# Minibinder variants against SsrA-binding protein

The target was SsrA-binding protein.

Target sequence: MEDKFTDIAQNKKARFEYEVLETFEAGIVLVGTEVKSVRQKKVSINESFARVKNGEPYILGLNIAVYEMGNRFNHEPTRERKLLLHRHEIRRLIGKLKEKGLTLVPLKMYFKNGKVKVLLGLAKGKAQYDKRKSIQKREGDREIQRAMKKYR

Starting binder sequence: GTRIIEFEFEGRRVEVEVTPADIDEEDVREDIEQTLSNALPDDDDDDQEFDTPGVDRGGQLYQARVRLSN

Binding was never measured; all structures and effects described here are computed predictions.

## 1. T35I+D43G+Q48Y

Predicted binding by the T35I+D43G+Q48Y variant surpassed that of the starting design. In the binder's third strand, Q48 had hydrogen-bonded to the backbone of target L85. Y48 kept that bond and also laid its ring against target L84 and L85. I35 in the first helix and G43 in the loop remained at the fringe of the interface. The added hydrophobic contact was the likeliest source of the gain, though it was not tested alone. This variant became the current lead.

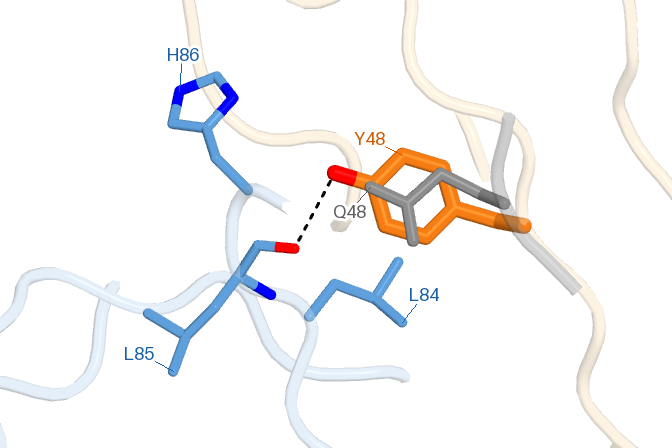
Q48Y beside target L84, L85 and H86, with the old side chain gray, the new one orange and target residues blue. Each close-up shows one of several predicted models, with close polar atoms joined by dashes; only those that persist from model to model count as bonds in the text.

## 2. N38L+F50K+G54D

The N38L+F50K+G54D form of the binder was predicted to grip the target far less tightly than the current lead. The model could not place it reliably. Helix residue N38 had hydrogen-bonded to the backbone of target I28 and V116, which a leucine side chain cannot do. In the third strand, F50 had rested on target V29 and G54 had grazed target V31, so both replacements may have brought charge onto a nonpolar surface.

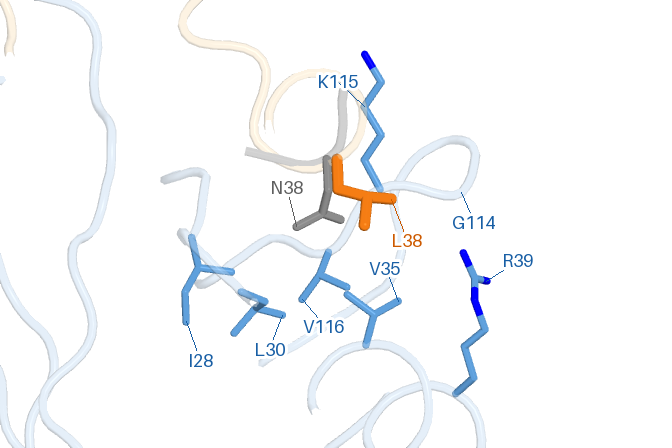
N38L laid onto the earlier design's pose, near target I28, L30, K115 and V116.

## 3. S37R+E49Q+L61I

In the prediction, S37R+E49Q+L61I left the binder sticking to the target much as before. Helix position 37 still only brushed target K115, and I61 in the fourth strand took over leucine's contact with target F73. Position 49 bonded to target K82 through its own backbone, which probably explained why a new side chain mattered little. The current lead was retained.

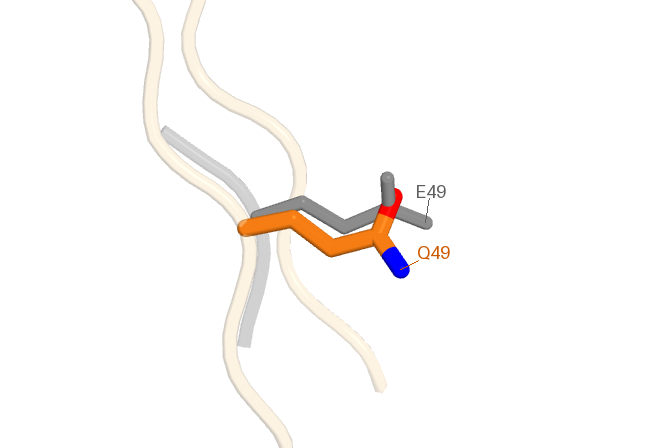
E49Q, with no target residue close enough to be drawn.

## 4. D44N+Y48T+P53A

Under D44N+Y48T+P53A, the modelled affinity fell sharply. T48 still touched target L84 but lost both the packing and the hydrogen bond at target L85, presumably being too short. In the loop, N44 gave up the aspartate's hydrogen bond to target H86. Strand residue A53 met target F73, where proline had lain against target V31 and R79. The binder's loop also lost its bonds to target K117, so several losses could have contributed.

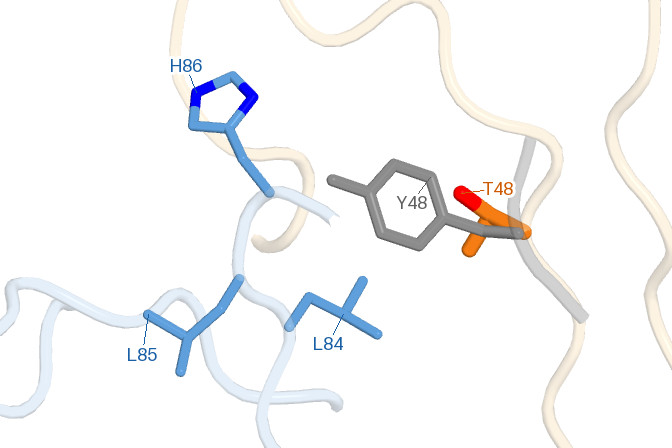
Y48T beside target L84, L85 and H86.

## 5. L40R+P53A+D56E

Computed binding by the L40R+P53A+D56E variant trailed far behind that of the current lead. No dependable pose emerged. Loop residue L40 had bonded through its backbone to target K117, and an arginine there may have been repelled by the nearby target lysines. The variant also removed the proline that had rested on target V31 and R79, and lengthened D56, which had hydrogen-bonded to target N71.

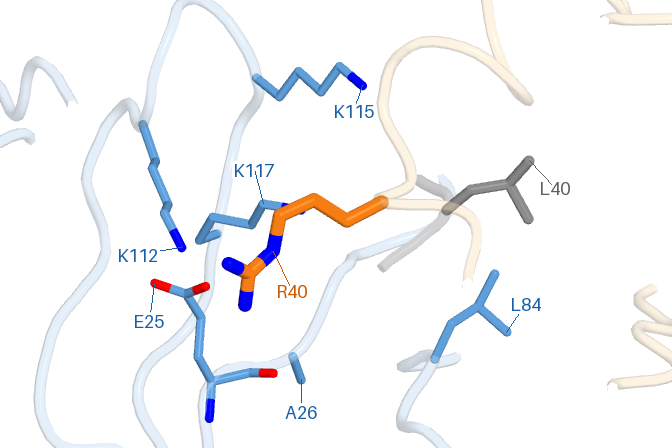
L40R laid onto the earlier design's pose, near target E25, K112, K115 and K117.

## 6. P41M+E49W+P53S

The P41M+E49W+P53S form was expected to hold the target less tightly than the current lead. Loop residue P41 had nestled against target L84, L85 and H86, whereas methionine lay against target K117. The backbone bonds from binder L40 and D42 disappeared too, suggesting that the rigid proline had helped shape the loop. S53 made only faint contact. W49 gained a hydrogen bond and packing with target E56, which evidently did not compensate.

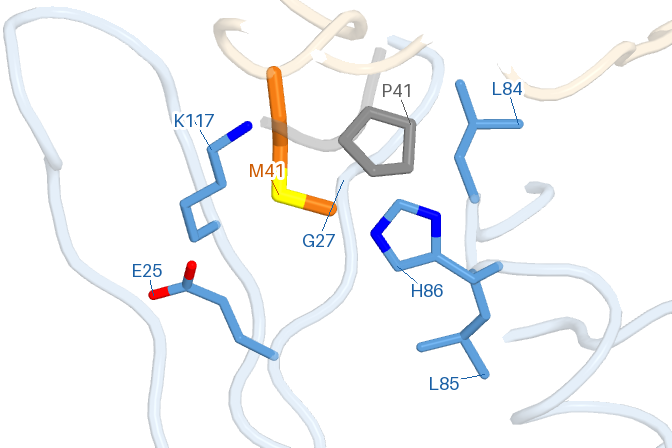
P41M near target L84, L85, H86 and K117.

## 7. N38V+D44Y+D46L

N38V+D44Y+D46L was predicted to make the binder stick far more weakly. Its position on the target became uncertain. Valine could not reproduce the bonds from N38 to the backbone of target I28 and V116. In the loop, D44 and D46 had both hydrogen-bonded to target H86, and D46 also to the backbone of target R87. Larger, more hydrophobic residues probably suited this polar patch poorly, but their effect could not be separated from that of N38V.

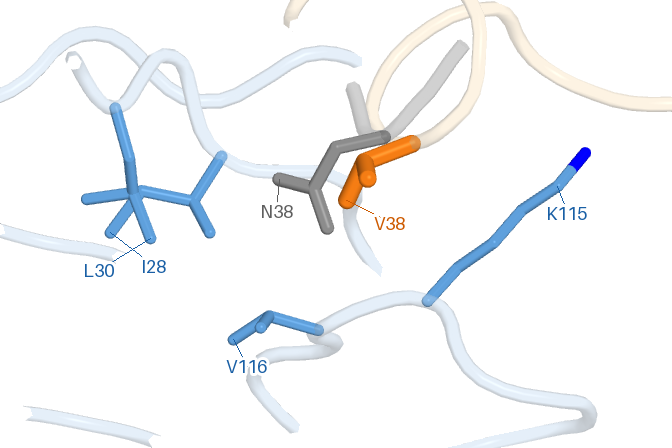
N38V laid onto the earlier design's pose, near target I28, L30, K115 and V116.

## 8. D42G+D44N+E49I

With D42G+D44N+E49I, the computed affinity moved downward. Loop residue D42 had formed salt bridges with target K112 and K117. Glycine kept the backbone bond to target H86 but lost those bridges, which may have outweighed any relief of repulsion from target E25. N44 made no stable contact, and binder Y48 slipped off target L85. I49 preserved the backbone bond to target K82.

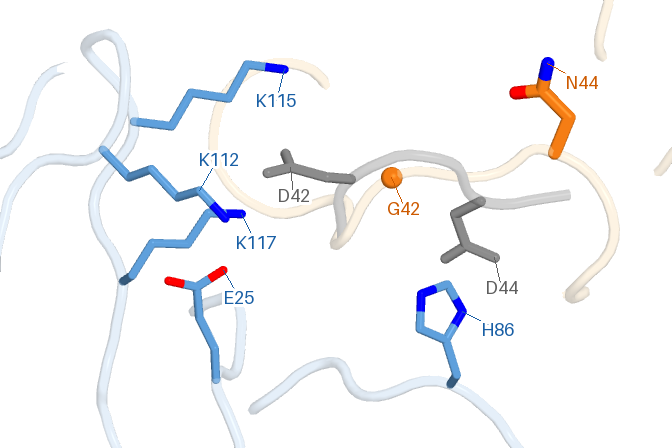
D42G and D44N near target E25, H86, K112, K115 and K117.

## 9. I35F+A39L

Modelled binding by the I35F+A39L variant fell well short of that of the current lead. The model found no convincing placement. Both substitutions enlarged the target-facing side of the first helix, where A39 had sat directly on target V29 and I35 had skimmed target V29, L30 and V31. The extra bulk may have kept the helix from seating.

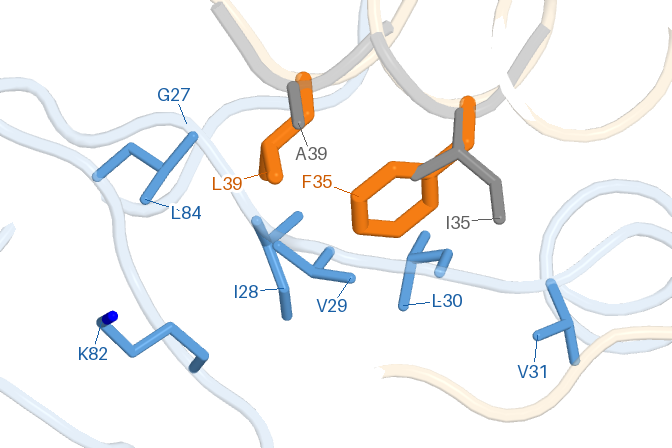
A39L and I35F laid onto the earlier design's pose, near target I28, V29, L30, V31 and L84.

## 10. I35F+G43S+L61I

The I35F+G43S+L61I form had a much weaker predicted grip than the current lead. F35 packed more fully on target V29, L30 and V31, but binder Y48 lost its packing on target L85 and binder E49 its backbone bond to target K82. I61 left target F73, while S43 stayed peripheral. Since L61I had been tolerated in variant 3, one plausible reading was that the phenylalanine gained local contact at the expense of the strands' fit.

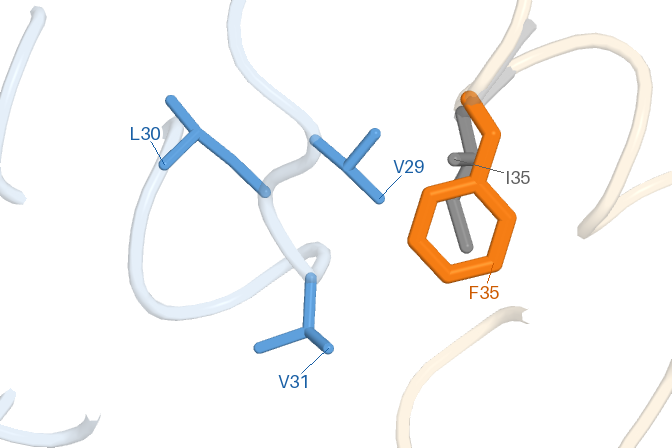
I35F beside target V29, L30 and V31.

## 11. A39H+Y48W

According to the model, A39H+Y48W made the binder adhere far less tightly. No reliable complex was obtained. Histidine put a polar ring where alanine had fitted against target V29. Tryptophan, though aromatic, is broader than tyrosine and lacks the hydroxyl that presumably bonded to the backbone of target L85. Either change could have spoiled the fit.

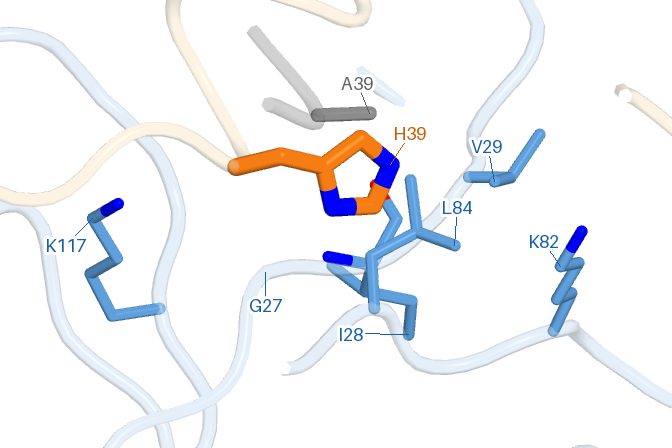
A39H near target G27, I28, V29, K82 and L84.

## 12. L61E+Q63R

Under L61E+Q63R, the predicted affinity hardly moved. In the fourth strand, E61 still lay against target F73, and R63, like the glutamine before it, made no lasting contact. The binder's loop lost its bonds to target K117, while binder I35 and F50 gained packing on target V29 and K82, respectively. Position 61 appeared tolerant even of charge. The variant was not carried forward.

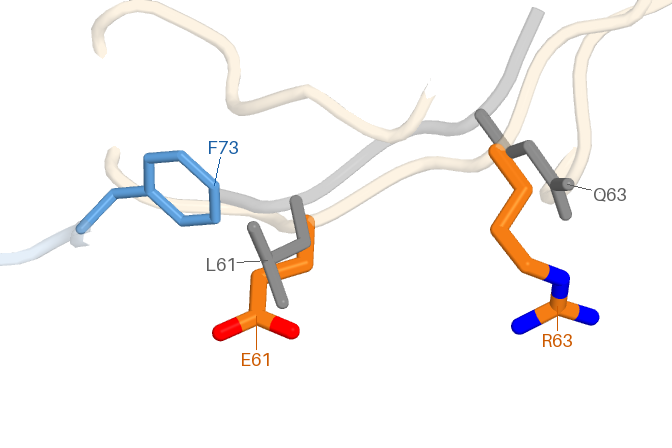
L61E and Q63R with target F73.

## 13. A39G+E49D

Predicted binding by the A39G+E49D variant was far below that of the current lead. Without alanine's methyl group, position 39 lost its packing on target V29 and only grazed target G27, I28 and L84. Glycine also tends to destabilize helices. D49 kept the backbone bond to target K82, but binder Y48 lost its packing on target L85. The glycine seemed the likelier cause, although aspartate is itself a poor strand former.

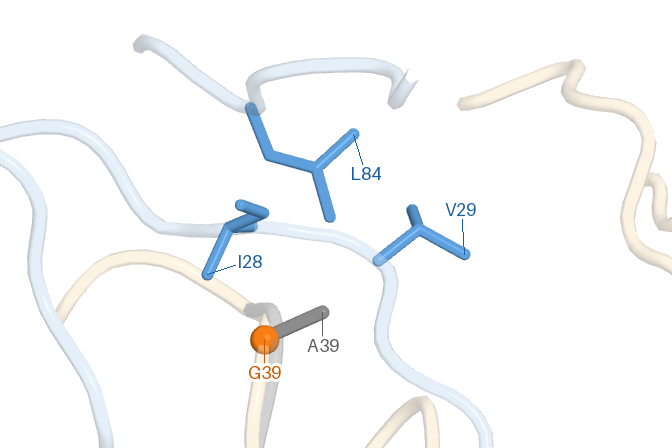
A39G near target I28, V29 and L84.

## 14. Y48L+D56N

The Y48L+D56N form was computed to grip the target far less tightly. Like threonine in variant 4, L48 touched target L84 but neither packed on target L85 nor bonded to its backbone. Hydrophobicity alone therefore seemed insufficient here. In the same strand, N56 traded the aspartate's hydrogen bond to target N71 for one to the backbone of target F73, and binder L61 lost contact with that phenylalanine.

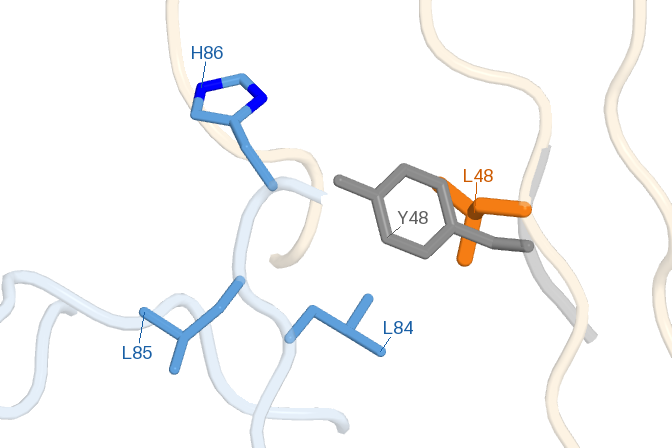
Y48L beside target L84, L85 and H86.

## 15. N38W+A39W+Y48F

N38W+A39W+Y48F was expected to leave the binder sticking far more loosely. The model could not settle on a bound arrangement. Adjacent tryptophans probably crowded the helix face where N38 had bonded to the target backbone and A39 had met target V29. F48 also lacked tyrosine's hydroxyl, but the cost of that could not be judged alongside such large changes.

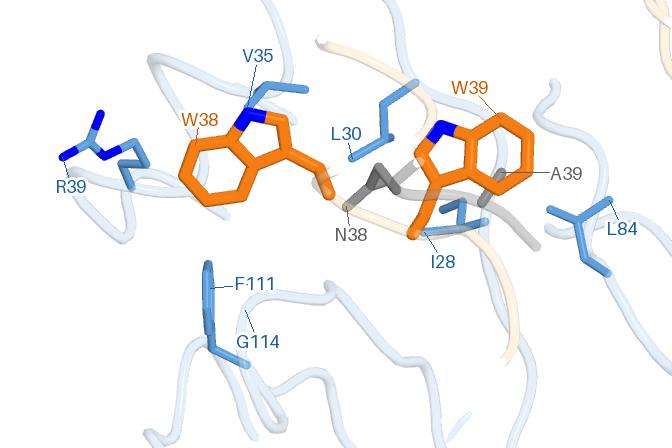
N38W and A39W near target I28, L30, L84 and F111.

## 16. D44S+V55A

Under D44S+V55A, the modelled affinity moved upward. Loop residue S44 only brushed target H86, so the aspartate's hydrogen bond there was evidently dispensable. In the third strand, V55 had grazed target V31, whereas A55 packed on target F73 in place of binder D56. The backbone bond from binder L40 to target K117 was lost. These contacts did not clearly explain the gain. This variant became the current lead.

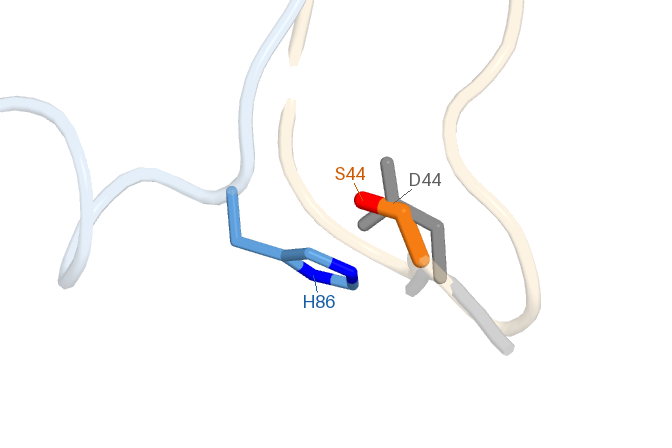
D44S beside target H86.

## 17. P41Y+D47E

Computed binding by the P41Y+D47E variant lagged far behind that of the current lead. Y41 made new hydrogen bonds to target L85 and H86 but lost proline's packing on target L84. Next to it, binder D42 lost its backbone bond to target H86 and its salt bridge with target K112. E47 remained marginal near target R87. As in variant 6, replacing the proline appeared to disturb the loop.

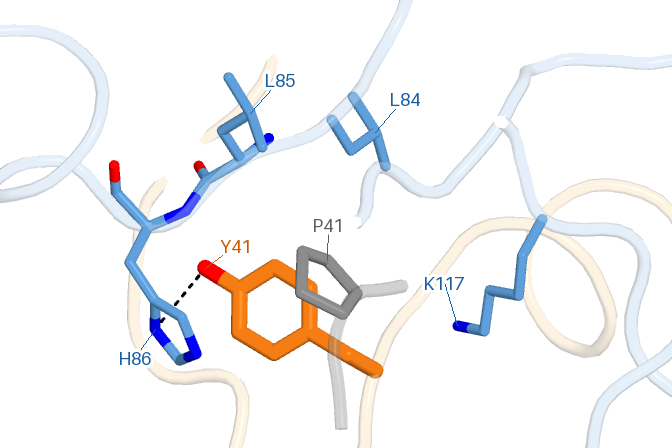
P41Y near target L84, L85, H86 and K117.

## Final design and what the predictions favor

The best design was variant 16, which carried T35I+D43G+D44S+Q48Y+V55A. It had a confidently modelled interface and was predicted to bind far better than the starting design.

Final binder sequence: GTRIIEFEFEGRRVEVEVTPADIDEEDVREDIEQILSNALPDGSDDDYEFDTPGADRGGQLYQARVRLSN

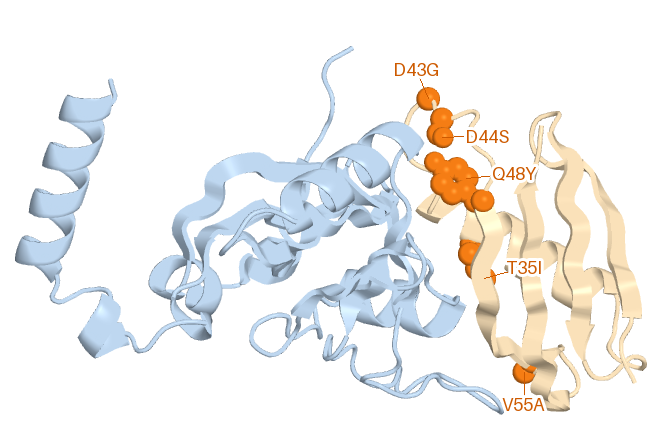
The final complex, with the target pale blue, the binder pale orange and side chains that differ from the start as orange spheres.

Because substitutions were always made in groups, the preferences at single positions are inferences.

On the binder's helix, the predictions favored a close fit: N38 to hydrogen-bond with the backbone of target I28 and V116, and a small A39 and medium-sized I35 against target V29. In the loop, they favored a rigid P41 on target L84, L85 and H86, an acidic D42 between target K112 and K117, and a polar D46 at target R87. Small residues were accepted at 43 and 44.

In the third strand, the predictions favored Y48, which both covered target L84 and L85 and bonded to the L85 backbone. They also favored keeping F50 on target V29 and P53 against target V31, F73 and R79, with A55 joining at F73. Binder positions 37, 49, 61 and 63 tolerated at least some change.

The changes to avoid, by these predictions, were an aromatic ring at 35, hydrophobic residues at 38, bulk or glycine at 39, loss of either proline or of the charge at 42, and short side chains at 48 that could not reach target L85.